The target is a PIN domain-containing protein from Pseudomonadota.

Target sequence: MLAVDTNVVVRIVANDDPEQSPRAVALFERERIFLTKTVLLETEWVLRFSYKLSRETVVCALRKVIGLQQVEVETIGVVAKALDWHEQGMDFADALHLAGSTKAIEFATFDEKLIKLAQRLQAKGIVAV

Starting minibinder sequence: SIESLFLRQFLRSMYPLTKFIFEQTIARLEKELRDGGDREEVERRIRTFKDRFRSFVERFILQ

Predicted starting complex, target first:
């Protein structure tokens, strides 16, 4: 099993580098791939802000990547939930933090917009600091 | 192989995204030409991206 960095994932998803994208494809063909939450978080940021892709497009692309047979994801249940919340308007970092807080009764934040959205989505107990 | 089939289906399913990124890249390079960029180098890059996109379409989108 091989862990890969963000650039390898971006080369697969964007498929836009004439040298590196074929090498990333070959790697995914021959290896079992492990993706960390932080690699997925950085990948979302690159696709959203470097590639100017919509939230909907990025969510769709990430779901397809994590659904590949050769891909294993750190805490897949947390990532899947975070993608659901991201699709509904939650920032992906916030979604990962909230979904990953499995041992906490409540999640505390200064972000009033996050509180309002999390309450609307009936997410975990959330409180203002 | 089995991994080739799944990865081929994945790449095919990504066609709308691949096409969008290709179109944005070409538009940016064409703007660079209009803005006085290195004509020979920028035209070479446009040709390279067009050739790669055509190869992708031929290998994964067309039978």

All structures and outcomes here come from computational prediction, not from experiment.

## Variant 1: M14L

The M14L variant's predicted binding underperforms the starting design, which serves as the reference until a variant beats it. Met14, in the binder's first helix, rests against the target's Val13 and Ala61. No reliable pose emerges with leucine, but its shorter, branched side chain may fit less well than flexible methionine.

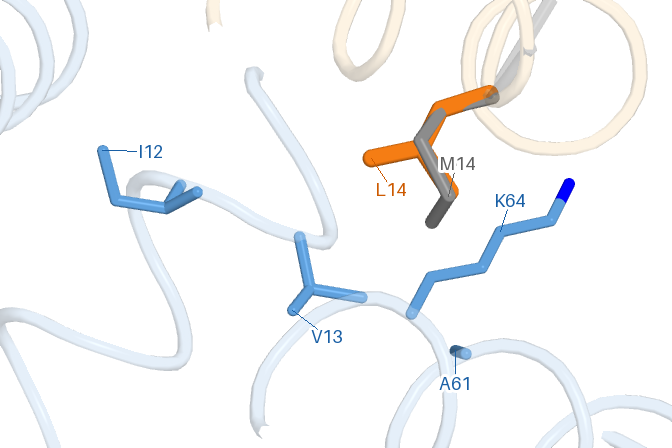
M14L near target Val13 and Ala61, with the old side chain gray, the new one orange and target residues blue. In every panel, a dashed line is a polar contact in that particular model; the text follows the consensus of the predictions, so the two can differ.

## Variant 2: L11E

With L11E, the binder is predicted to bind less tightly. Binder Leu11 covers the target's Val25. The variant's placement is uncertain, but burying a carboxylate against valine would probably strip away water without supplying a polar partner.

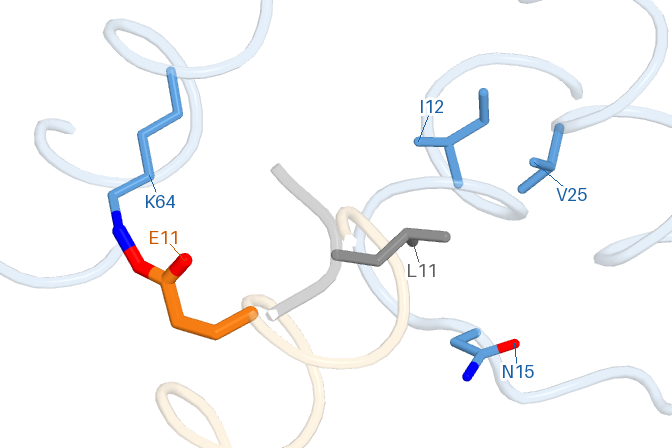
L11E near target Ile12, Asn15 and Val25.

## Variant 3: F10Y and L11T

It would seem that F10Y and L11T leave predicted affinity lower. In the reference, Phe10 lies against target Lys64, Val65 and Leu68, while Leu11 meets target Val25. Both mutations bring hydroxyls to a largely nonpolar surface, a plausible cost, though there is no dependable pose to check.

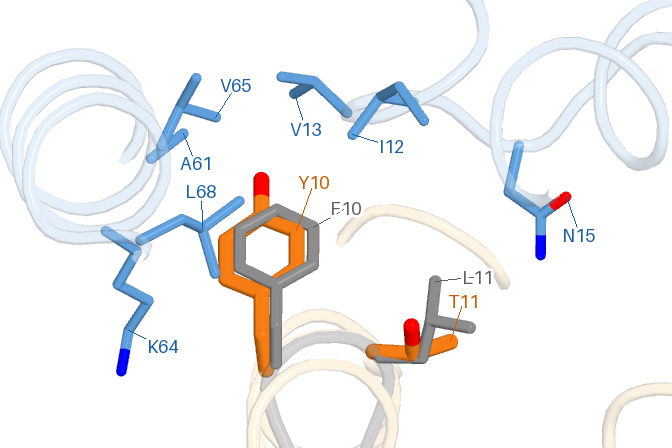
F10Y and L11T near target Ile12, Val65 and Leu68.

## Variant 4: F10Q and S13W

F10Q and S13W within the binding region disfavor predicted binding, and the complex is poorly defined. Glutamine removes the binder's ring from target Val65 and Leu68. Tryptophan may crowd the spot where binder Ser13 meets target Lys64 through a backbone hydrogen bond. Either could be responsible.

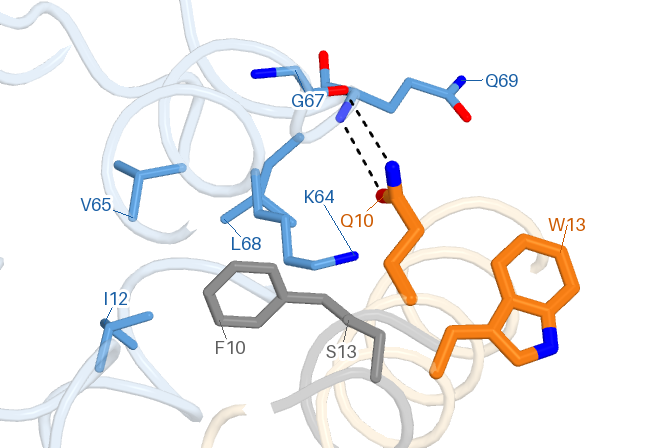
F10Q and S13W near target Lys64, Val65 and Leu68.

## Variant 5: L7Q and F10E

The L7Q and F10E variant loses predicted affinity. Binder Leu7 normally touches target Val25, Phe28 and Glu29, beside the patch covered by binder Phe10. The new contacts cannot be trusted, but making both residues polar probably weakens hydrophobic packing.

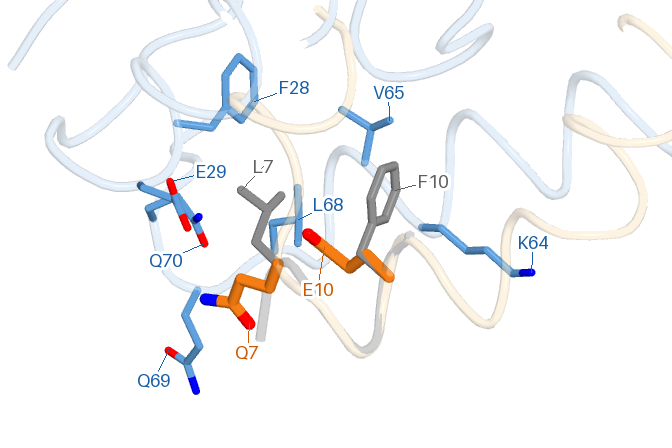
L7Q and F10E laid onto the reference pose, near target Phe28, Val65 and Leu68.

## Variant 6: L11F and F60W

With L11F and F60W in place, predicted binding rises sharply. Binder Phe11 keeps leucine's contact with target Val25. On the binder's second helix, Trp60 reaches target Val25 and Glu29, whereas Phe60 has no consistent partner. The larger side chains may enclose the valine more completely, though their contributions cannot be separated. This variant becomes the reference.

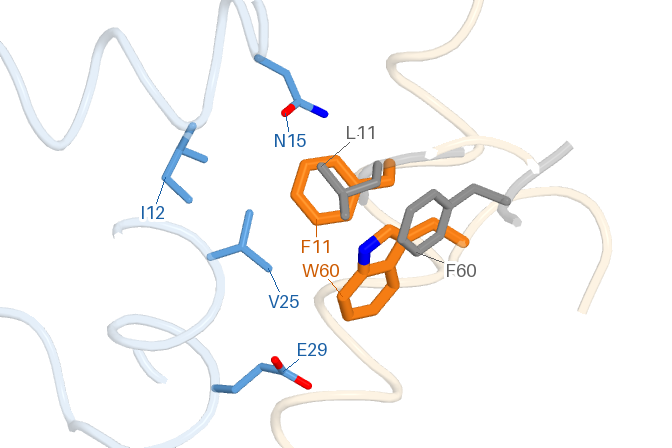
L11F and F60W near target Val25 and Glu29.

## Variant 7: F49R and R59K

The F49R and R59K variant's predicted binding parallels the reference. Binder residue 49 moves from target Pro18 to Asp16, and Lys59 lacks the salt bridge that Arg59 makes with target Glu29. Either the bridge matters little or other new contacts offset its loss. Neither mutation is kept.

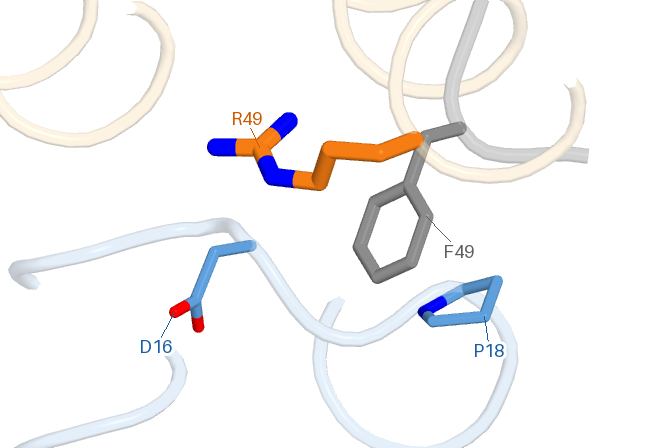
F49R near target Asp16 and Pro18.

## Variant 8: L7Q and S13D

With L7Q and S13D, the modelled binder appears to bind far less tightly, and its pose shifts. Binder residue 7 leaves target Phe28, Glu29 and Leu68 to touch Val25 and hydrogen-bond to the Pro22 backbone. Binder Asp13 retains the backbone hydrogen bond with target Lys64 but loses the packing. The new polar contact seems a poor exchange for nonpolar burial.

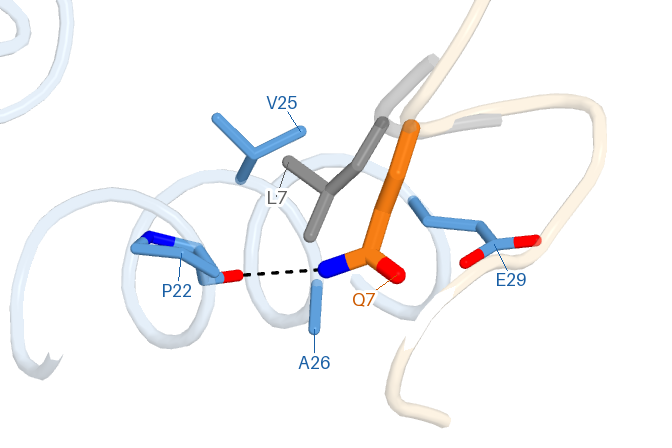
L7Q near target Pro22, Val25 and Glu29, with the old binder laid onto the new pose.

## Variant 9: L7F

L7F would seem to leave predicted affinity much lower. Binder Phe7 keeps leucine's target partners and adds Val25, while binder Glu3 and Ser4 lose touch with target Glu29. The ring may displace its neighbors, but the contacts do not fully explain so large a drop.

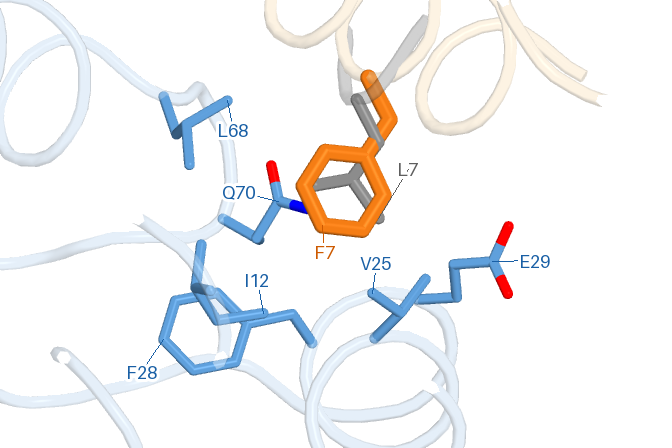
L7F near target Val25, Phe28, Glu29 and Leu68.

## Variant 10: S1F

S1F, at the binder's amino terminus, disfavors predicted binding. Ser1 only grazes target Glu29, and phenylalanine finds no stable partner. The contacts offer no clear reason for the decline.

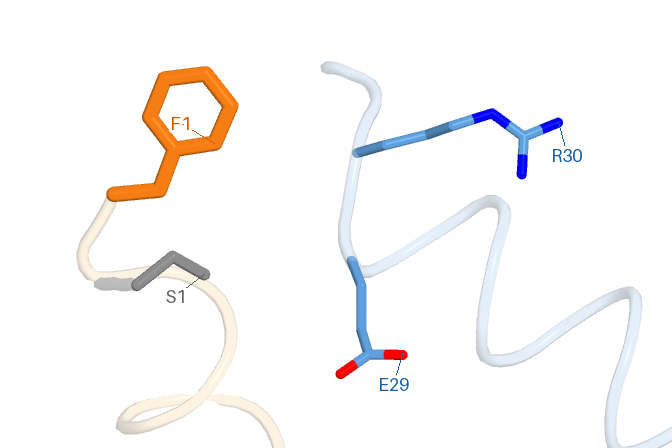
S1F near target Glu29 and Arg30.

## Variant 11: F11T and W60V

The F11T and W60V variant loses a great deal of predicted affinity and cannot be placed reliably. Both binder rings around target Val25 give way to short, branched side chains, which supports the inference that this patch needs broad nonpolar cover.

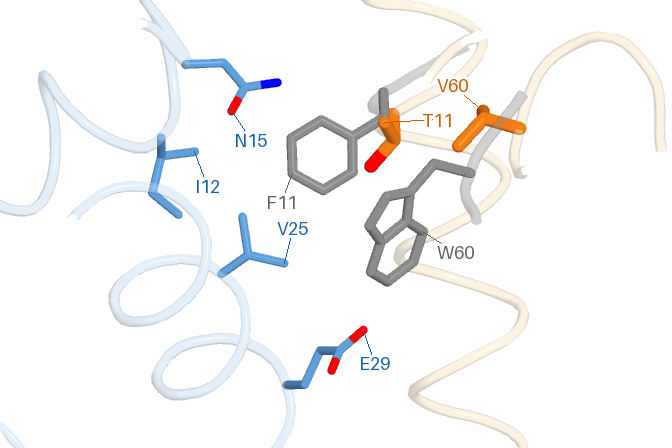
F11T and W60V near target Val25 and Glu29.

## Variant 12: T18N

With T18N in place, predicted binding rises. Binder Thr18 only brushes target Ala14 and Asn15. Asn18 hydrogen-bonds to target Asn15 and to the backbone of Val13 and Ala14. Its amide reaches farther than threonine's hydroxyl and has separate donor and acceptor groups, which probably suits this polar spot. T18N joins the reference.

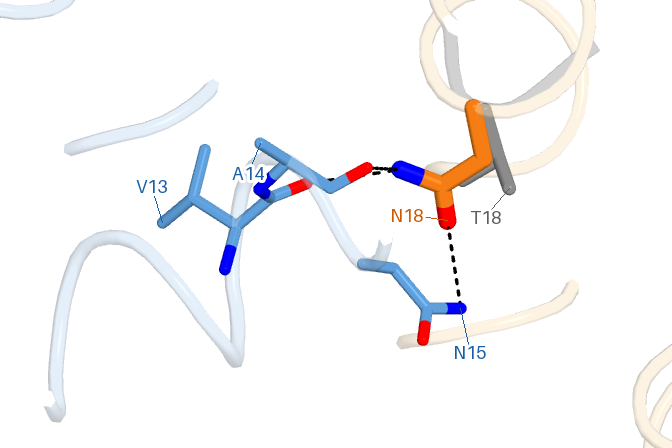
T18N near target Val13, Ala14 and Asn15.

## Variant 13: F10L and F11A

The F10L and F11A variant's predicted binding falls far short of the reference. Together, the two binder rings cover target Ile12, Val25, Lys64, Val65 and Leu68. The smaller replacements yield no convincing pose despite being nonpolar, suggesting that size and shape also matter.

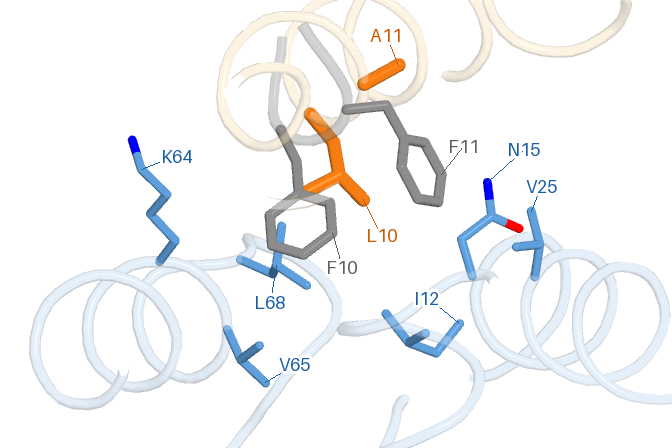
F10L and F11A near target Ile12, Val25, Val65 and Leu68.

## Variant 14: S4N and L7I

With S4N and L7I, the binder is expected to bind less tightly. Binder Asn4 loses serine's hydrogen bond to target Glu29, and Ile7 exchanges target Phe28 and Leu68 for Gln70. Isoleucine branches closer to the backbone than leucine and may fill this space poorly, though either mutation could contribute.

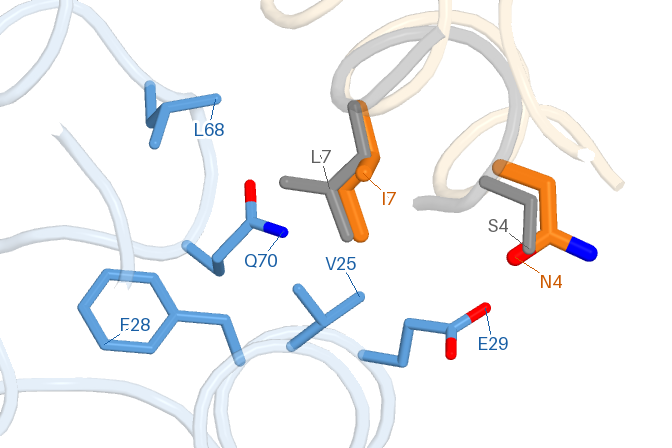
L7I and S4N near target Phe28, Glu29, Leu68 and Gln70.

## Variant 15: T48A and R52Y

It would seem that T48A and R52Y leave predicted affinity higher. Binder Ala48 touches target Pro18, as threonine does. Binder Tyr52 preserves arginine's hydrogen bond to target Asn15 and its contacts with Pro18 and Pro22, adding packing against Asn15 and Ser21. Aromatic rings sit well against prolines, which may help, although the tyrosine is not tested alone. Both mutations carry forward.

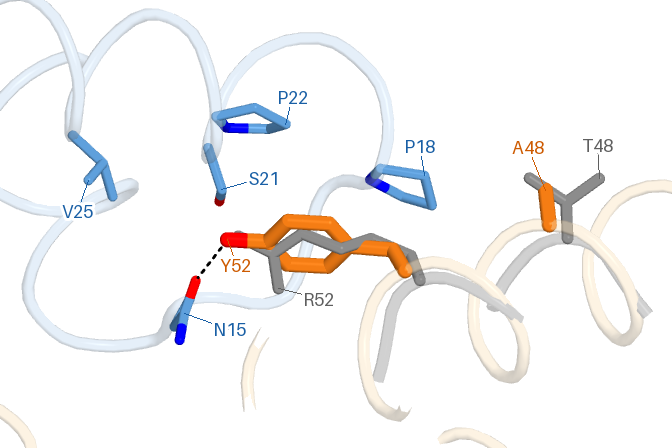
R52Y and T48A near target Asn15, Pro18, Ser21 and Pro22.

## Variant 16: N18Q and F49Y

N18Q and F49Y have a neutral influence on predicted binding. Binder Gln18 keeps the hydrogen bonds to target Val13 and Asn15 and adds one to the Ile12 backbone, while binder Tyr49 retains target Asp16 but loses Pro18. A longer amide seems tolerable in this pairing. The reference is unchanged.

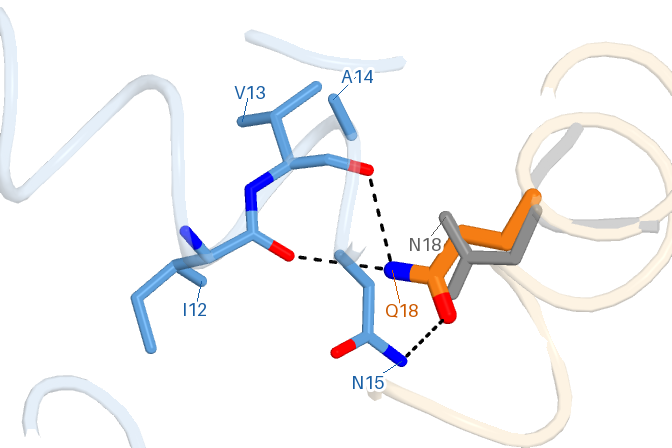
N18Q near target Ile12, Val13 and Asn15.

## Variant 17: F6I and R59G

The F6I and R59G variant keeps its predicted affinity. Binder Ile6 still touches target Gln69 and adds Leu68, while Gly59 cannot form the salt bridge to target Glu29. That bridge again looks dispensable, perhaps because water competes for surface charges. Neither mutation is retained.

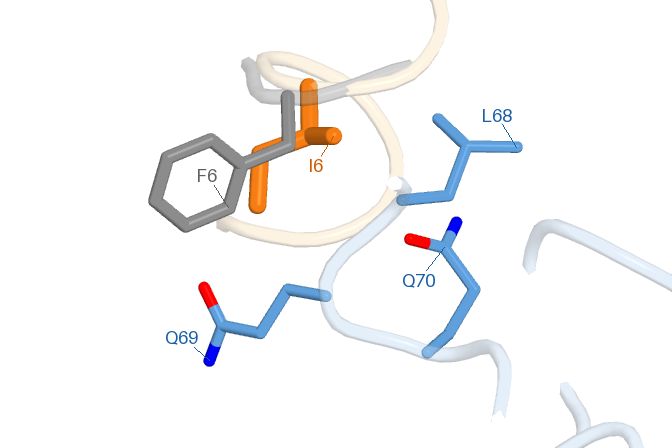
F6I near target Leu68, Gln69 and Gln70.

## Variant 18: F49N

With F49N in place, predicted binding stays level. Binder Asn49 keeps contact with target Pro18 and gives up Asp16, so a ring seems unnecessary beside this loop. The reference stands.

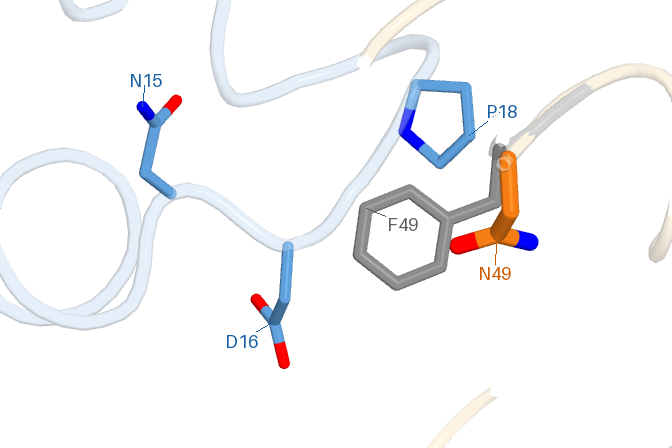
F49N near target Asp16 and Pro18.

## Variant 19: F6T and F49Q

The F6T and F49Q variant's predicted binding outperforms the reference. Binder Gln49 stays against target Pro18 and replaces packing on Asp16 with a hydrogen bond to its backbone, perhaps helped by a longer reach than asparagine's. Binder Thr6 largely gives up phenylalanine's contact with target Gln69, but binder Ser4 now hydrogen-bonds there, and binder Ile2 settles against target Ile66 and Ala80. The gain could arise at either site, and both mutations are kept.

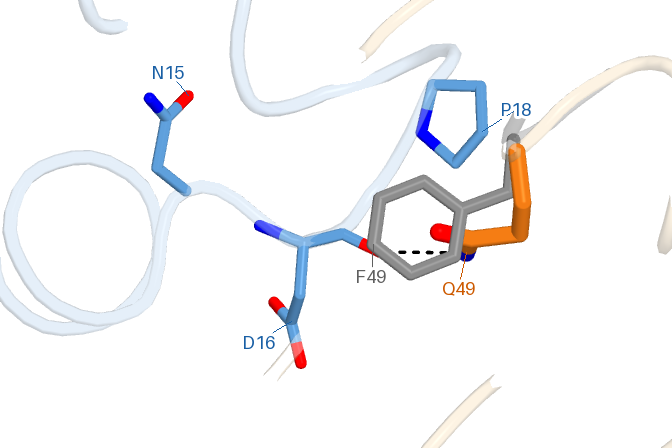
F49Q near target Asp16 and Pro18.

## What the predictions favor

Variant 19 is the best design overall, with predicted binding far above the start. It carries F6T, L11F, T18N, T48A, F49Q, R52Y and F60W.

Final sequence: SIESLTLRQFFRSMYPLNKFIFEQTIARLEKELRDGGDREEVERRIRAQKDYFRSFVERWILQ

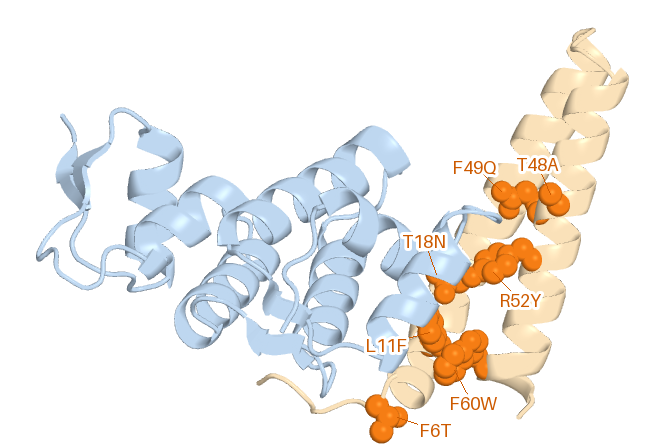
The final complex, with the target pale blue, the binder pale orange and side chains that differ from the start as orange spheres.

The predictions favor a closely fitted hydrophobic center. Binder Leu7, Phe10, Phe11 and Met14, joined by Trp60, cover the target surface that includes Ile12, Val13, Val25, Phe28, Ala61, Val65 and Leu68. Shape appears to count: leucine is preferred to phenylalanine at binder position 7, and methionine to leucine at 14.

From target Val13 to Pro22, they favor side chains that both pack and hydrogen-bond: an amide at binder position 18 and, each alongside its companion mutation, tyrosine at 52 and glutamine at 49. Binder positions 6, 49 and 59 appear comparatively tolerant.

They argue against polar or charged replacements at binder positions 7, 10 and 11, against shrinking the aromatic group formed by 10, 11 and 60, and against phenylalanine at position 1. Serine remains the safer choice at 13, although its replacements are tested only alongside other mutations.